Student: The target is an RNA polymerase sigma-70 region 2 domain-containing protein from Lachnospiraceae: MESFEAVYEKYYKKLYFFLYKLSGDFTLSEEITQETLYKAFLHMKQYEGRSSIFTWLCGIAKNNWLAECNRQKRFEDLDSSFEPTSGYNMEQEVIEKQTLAHMRREIRQLPEPYMTVCILKIYAELSYADIALEFQKSESWARVTFFRGKTMLMERMNNN
The starting minibinder has 91 residues: RRRRRRIRILRLMLRLNRKLLNRLRRRFNRVMRKLARIALARARKGGGKQSMKIILRFRRRFRRVRIIFRWKIRRILKLMRKIRKAARKLQ

Here is the predicted structure of the unmutated complex.
Amino acid sequence: MESFEAVYEKYYKKLYFFLYKLSGDFTLSEEITQETLYKAFLHMKQYEGRSSIFTWLCGIAKNNWLAECNRQKRFEDLDSSFEPTSGYNMEQEVIEKQTLAHMRREIRQLPEPYMTVCILKIYAELSYADIALEFQKSESWARVTFFRGKTMLMERMNNN
Amino acid sequence: RRRRRRIRILRLMLRLNRKLLNRLRRRFNRVMRKLARIALARARKGGGKQSMKIILRFRRRFRRVRIIFRWKIRRILKLMRKIRKAARKLQ
Repeated sequence: MESFEAVYEKYYKKLYFFLYKLSGDFTLSEEITQETLYKAFLHMKQYEGRSSIFTWLCGIAKNNWLAECNRQKRFEDLDSSFEPTSGYNMEQEVIEKQTLAHMRREIRQLPEPYMTVCILKIYAELSYADIALEFQKSESWARVTFFRGKTMLMERMNNN
Repeated sequence: RRRRRRIRILRLMLRLNRKLLNRLRRRFNRVMRKLARIALARARKGGGKQSMKIILRFRRRFRRVRIIFRWKIRRILKLMRKIRKAARKLQ
């Protein structure tokens, strides 16, 4: 098994770009990359080797991104002094293309396992074999699951 | 030996997060200066009540930008605190 130093250097850039595609935010991508690699440092002994190490890192990163999205939503709910239709959200929408931001919001609404498979396939560009190994399922299962998840996503995008 | 390598990695992570924090602070200052310049330019073209209305609208935008950057900075500081705690446990 590679040392964590080698893992850090080998995968930092790939992980950053995965998170940038997923979030559309340069700063958030760096922040979550650092958190993901820190968690990987803590849990490297727990890596079972079923999927590639990059696939494993993407799983951690996806969870960190979802937790951050949920924390942001909870923060907005708790702070009633915010004007939710102005400033804060408008700044992020101006920075991002509206279609990409829309897709990011809708993919989070997919039920599991469709959300995770779609995130890993679309944004991490993992093979069906890698996804299958991560879920302990067949490659055929991963293909069918992604097709169904993509169909659900397109339906959500058309309805808004 | 293994402990020393783990401590070096944690210190590297601290250095990288400090650099990220400094970059965020610089970005915050740039955004605030840009907003201030825009607000002043618009207030100078307006007169009297219109200038005050413009200033108050930009005060809300300044507050929102400050809140966004405070949230980002807090996240980084929280991670750095966790890393420092882990490093202390290995010493």
What is the site like?

Tutor: It is mostly helical, with acidic target residues such as Asp25, Glu31 and Glu35 and aromatic ones such as Tyr8, Tyr38 and Phe75. Every structure and binding effect here is computed, not measured. Each mutant is compared with the template, the best design so far.

Student: Does L10D strengthen binding?

Tutor: No, predicted binding gets weaker. Neither design can be placed reliably on the target, so contacts cannot explain this first-helix mutation.

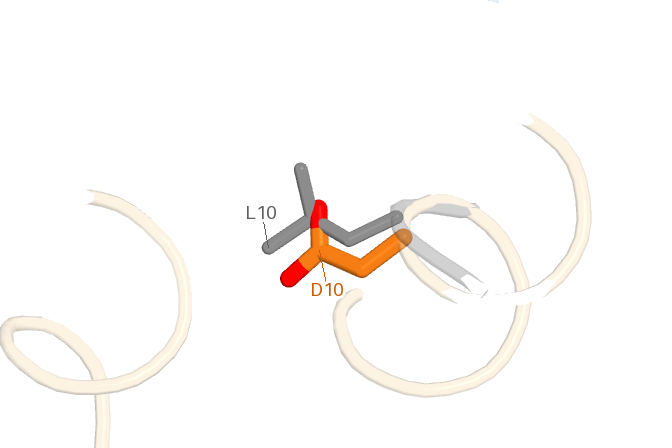
L10D, with the old binder laid onto the new pose: old side chain gray, new orange, and target residues, otherwise blue, too distant to draw. Dashes in these pictures mark polar contacts in a single prediction; the text goes by what most predictions agree on, which may be fewer bonds.

Student: Is complex formation favoured or disfavoured by L24V?

Tutor: Favoured in the prediction, and this becomes the template. Leu24 has no dependable placement, while Val24, in the first helix, grazes target Glu31, too little to explain the gain.

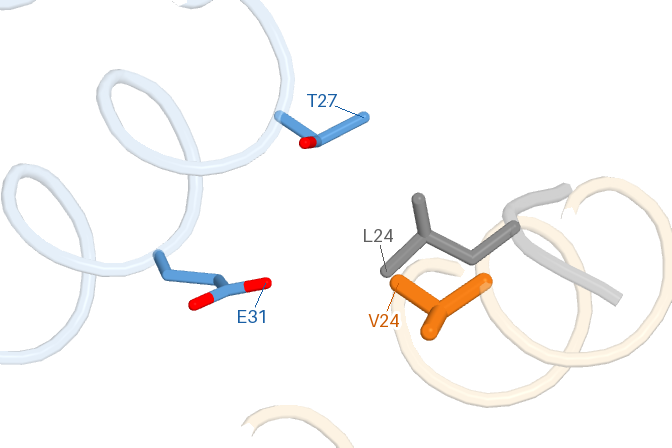
L24V with target Thr27 and Glu31.

Student: Does binding survive I68V intact?

Tutor: Yes, predicted binding is about the same, so the template stays. In the second helix, Ile68 has no stable partner and Val68 only brushes target Thr85.

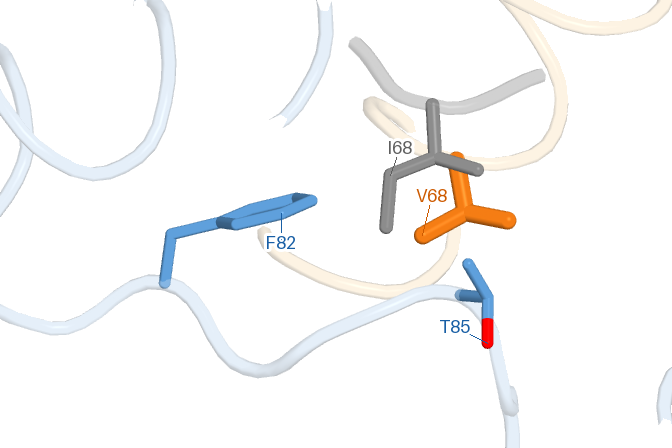
I68V with target Phe82 and Thr85.

Student: Which direction does binding move with R64Q?

Tutor: It stays roughly flat in the model, and the mutation is dropped. This second-helix position trades target Phe82 for Leu78, apparently an even exchange.

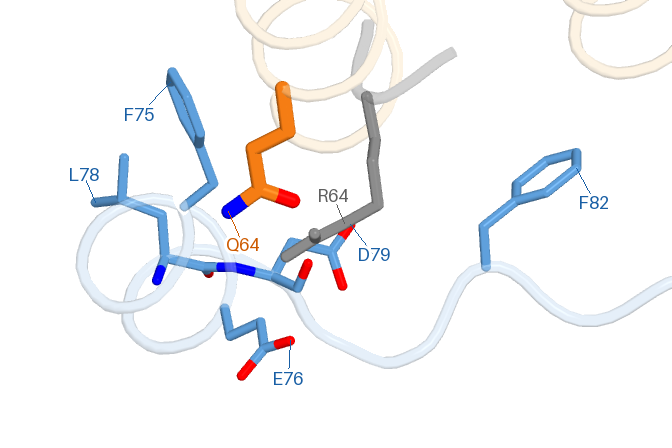
R64Q with target Phe75, Leu78 and Phe82.

Student: True or false: with K72R, the binder binds less well than the template.

Tutor: False; it is predicted to bind far better and becomes the template. Like lysine, second-helix Arg72 forms salt bridges with target Asp25 and Glu31 and a hydrogen bond to Thr27, but it also reaches Leu28. Its broad charged group probably suits this acidic patch. The binder shifts too, pairing its Arg63 with target Asp79.

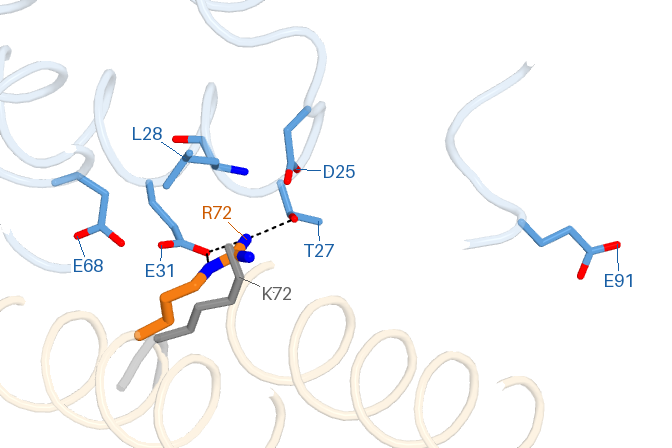
K72R with target Asp25, Thr27, Leu28 and Glu31.

Student: Does V24T impair binding?

Tutor: Yes, modelled binding is impaired. Val24 rests against target Thr27, whereas Thr24 has no lasting contact and the binder sits differently. Their sizes are similar, suggesting that nonpolar character matters.

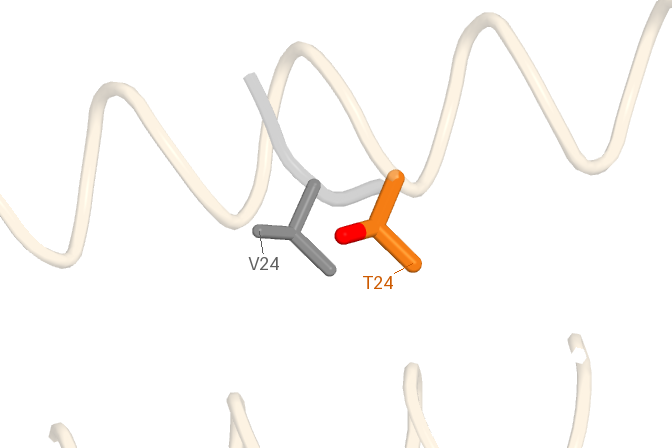
V24T, with the old binder laid onto the new pose and no target residue near enough to draw.

Student: Does R57Y+L79K strengthen binding?

Tutor: No, predicted binding gets far weaker. In the second helix, Tyr57 loses arginine's faint contacts with target Glu83 and Tyr88. Lys79 forms a salt bridge with target Glu35 but gives up leucine's packing against Gln34 and Tyr38. That may be costly, though the mutations are not separated.

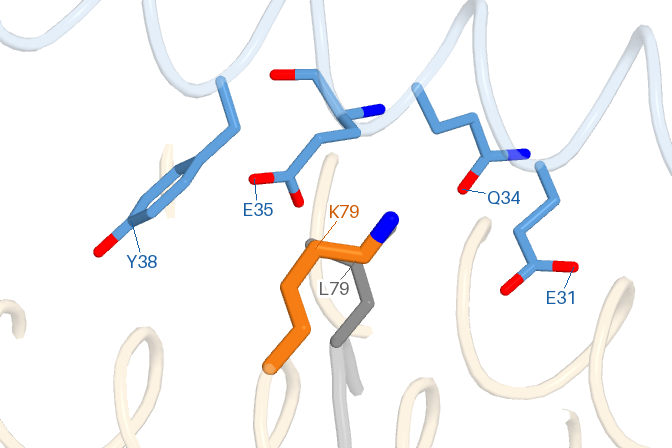
L79K with target Gln34, Glu35 and Tyr38.

Student: Is complex formation favoured or disfavoured by R5S+I67L?

Tutor: Favoured, by the calculation, and both enter the template. First-helix position 5 still meets target Glu5, and second-helix position 67 still meets target Phe75. Binder Arg64 and Ile68 now join that ring as Trp71 leaves it. Packing there may improve, but neither mutation alone can be credited.

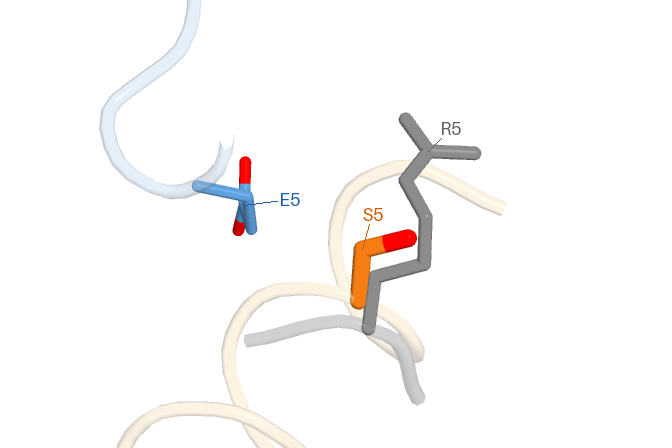
R5S with target Glu5.

Student: Does binding survive M13L+R27K intact?

Tutor: No, it is predicted to weaken greatly. In the first helix, Met13 spans target Phe4, Tyr8, Leu37 and Tyr38, while branched Leu13 reaches only the first two. Lys27 keeps arginine's salt bridge to target Asp25 but loses the hydrogen bond to Thr27. Either loss could matter.

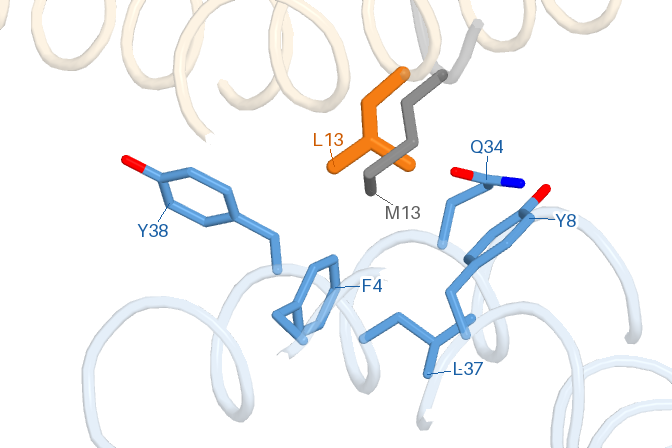
M13L with target Phe4, Tyr8, Leu37 and Tyr38.

Student: Which direction does binding move with L79I?

Tutor: Downward, in the model. Ile79 touches target Glu35 instead of Gln34 and Tyr38. Lysine loses those same partners, so leucine's shape seems important.

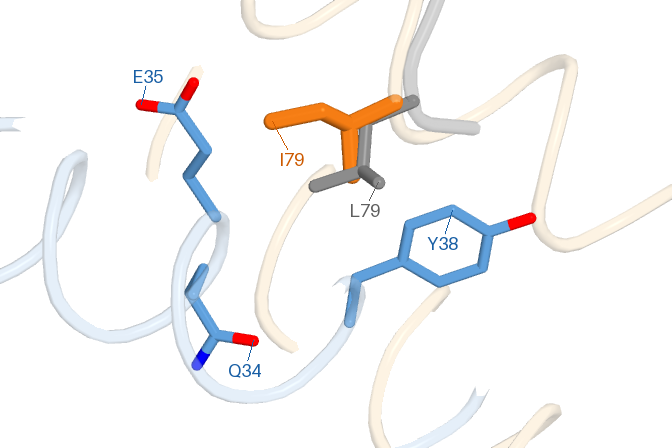
L79I with target Gln34, Glu35 and Tyr38.

Student: True or false: with I9F, the binder no longer binds as well as the template.

Tutor: True, it is expected to bind less well. First-helix Phe9 keeps target Phe4 and Tyr8 and swaps Glu5 for Phe41. Binder Met13 loses target Phe4 and Tyr8, so the larger ring may crowd its neighbour out.

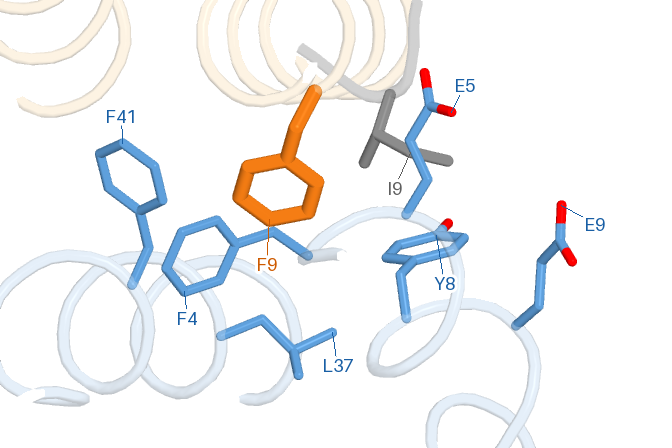
I9F with target Phe4, Glu5, Tyr8 and Phe41.

Student: Does L16K+R27P impair binding?

Tutor: Yes, computed binding suffers, and the binder shifts. First-helix Leu16 skims target Tyr8, Glu30 and Gln34, whereas Lys16 lies against target Tyr12. Pro27 loses the bonds to target Asp25 and Thr27 and may distort the helix, though its share is unknown.

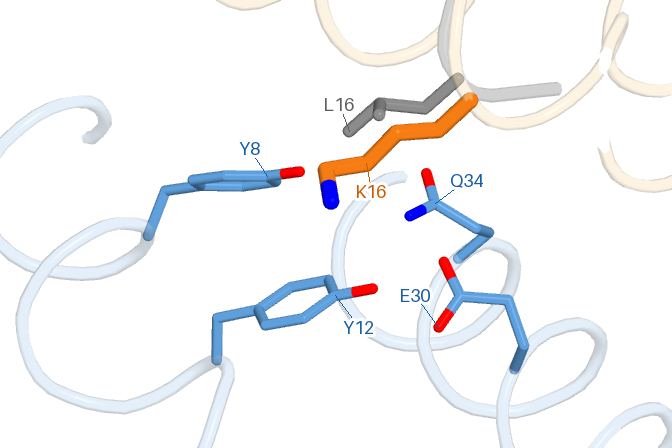
L16K with target Tyr8, Tyr12, Glu30 and Gln34.

Student: Does I38E strengthen binding?

Tutor: No, predicted binding stays about the same, and the template stands. Neither side chain at this first-helix position consistently touches the target, which probably explains the tolerance.

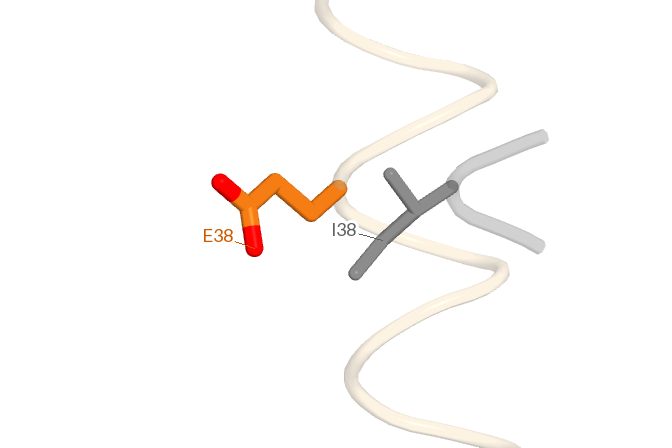
I38E, with no target residue near enough to draw.

Student: Is complex formation favoured or disfavoured by R6M+R64L?

Tutor: Neither, in the prediction, so they are not kept. First-helix Met6 retains target Phe41. Leu64 still lies against target Phe75 and Glu76, and the lost salt bridge to the latter appears dispensable.

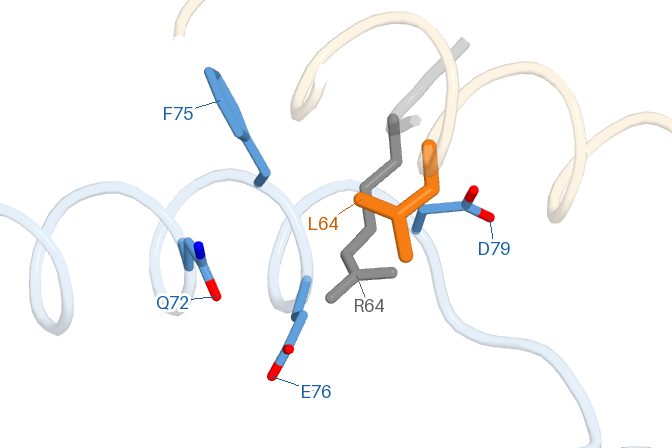
R64L with target Phe75 and Glu76.

Student: Does binding survive L20A intact?

Tutor: No, modelled binding weakens. First-helix Leu20 covers target Thr27, Glu30 and Glu31, while Ala20 hardly reaches Glu30, and binder Arg23 loses its salt bridge there. Even polar residues offer carbon surfaces for packing, and alanine is probably too short to use them.

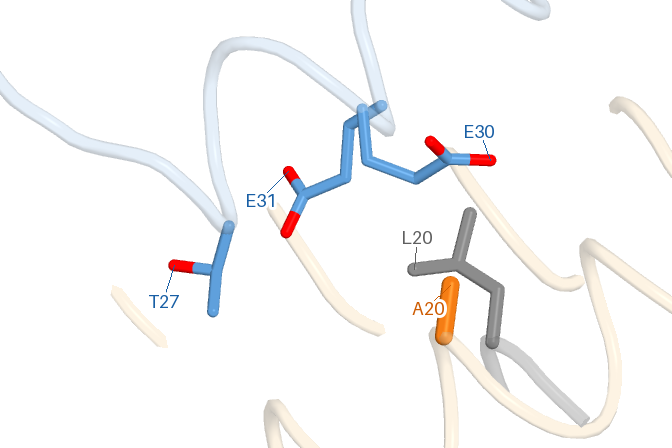
L20A with target Thr27, Glu30 and Glu31.

Student: Which direction does binding move with L20F+R61F?

Tutor: Sharply downward, as predicted. Phe20 keeps leucine's partners, while second-helix Phe61 replaces a backbone hydrogen bond to target Asp79 with packing against Leu78 and Phe82. The binder shifts, separating its Arg27 from target Asp25 and its Met13 from target Leu37. Either ring might cause that displacement.

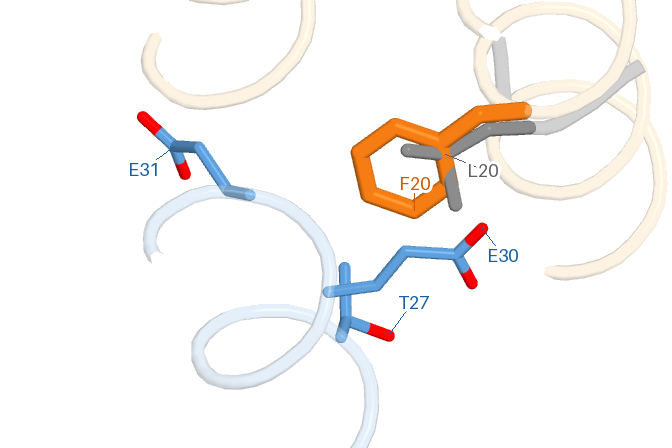
L20F with target Thr27, Glu30 and Glu31.

Student: True or false: with R61K+L90M, the binder binds less well than the template.

Tutor: False; it is predicted to bind about as well, and the template stays. Lys61 loses the bond to target Asp79 and just grazes target Met90. The binder's own Met90, ending the second helix, meets target Phe41 more fully than leucine, perhaps compensating.

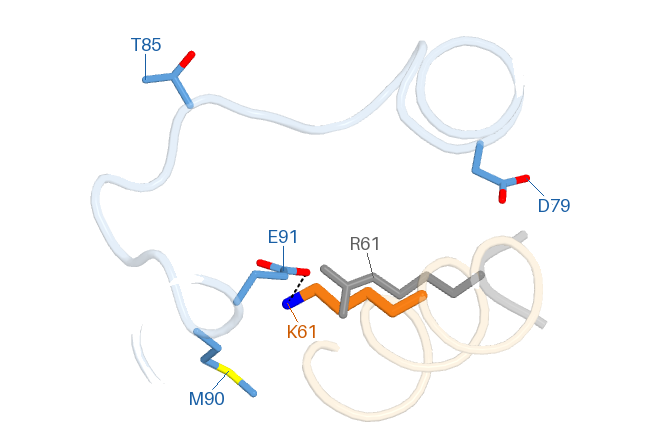
R61K with target Asp79, Thr85, Met90 and Glu91.

Student: Does R15K+W71S impair binding?

Tutor: No, it improves predicted binding, and both are kept. First-helix position 15 has no regular partner either way. In the second helix, Trp71 leans on target Glu68 and Arg71, whereas Ser71 meets target Phe75. Binder Arg75 switches its salt bridges from target Glu31 and Glu68 to Glu35. Removing bulk may allow this, but neither mutation is isolated.

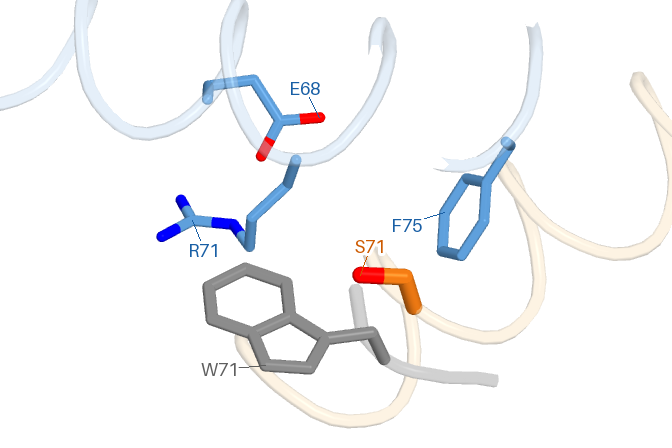
W71S with target Glu68, Arg71 and Phe75.

Student: Which design is best overall?

Tutor: The one carrying R5S+R15K+L24V+I67L+W71S+K72R, predicted to bind far better than the start, with a confidently modelled interface: RRRRSRIRILRLMLKLNRKLLNRVRRRFNRVMRKLARIALARARKGGGKQSMKIILRFRRRFRRVRLIFRSRIRRILKLMRKIRKAARKLQ

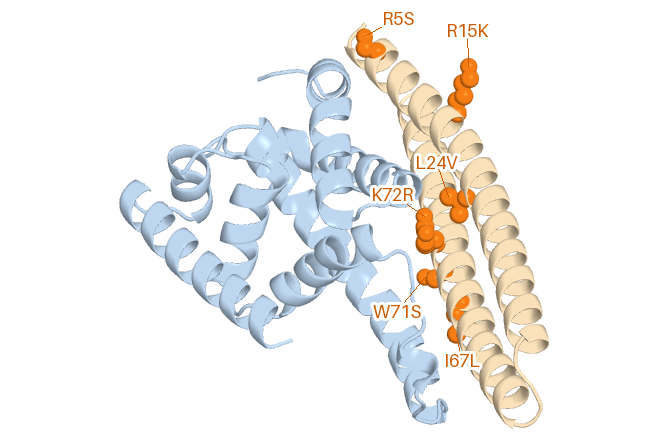
The final complex, target pale blue and binder pale orange, with side chains that differ from the start as orange spheres.

Student: What does this target want from a binder?

Tutor: The predictions favour positive charge facing its acidic patch, most clearly binder Arg72 against target Asp25 and Glu31, with further salt bridges from binder Arg23, Arg27 and Arg75. They also favour closely fitted nonpolar side chains: Ile9 and probably Met13 against target Phe4 and Tyr8, Leu20 and Val24 over target Thr27, and Leu79 against target Gln34 and Tyr38. Binder Leu67 and a small Ser71 appear to suit target Phe75, though each comes from a double mutant.

Binder positions 38, 64 and 68 tolerate the substitutions tried. The predictions argue against an aromatic ring at 9, alanine at 20, a polar or larger residue at 24, and replacing Leu79. Double mutants also suggest caution about changing Met13 or Arg27, or adding rings at 20 and 61.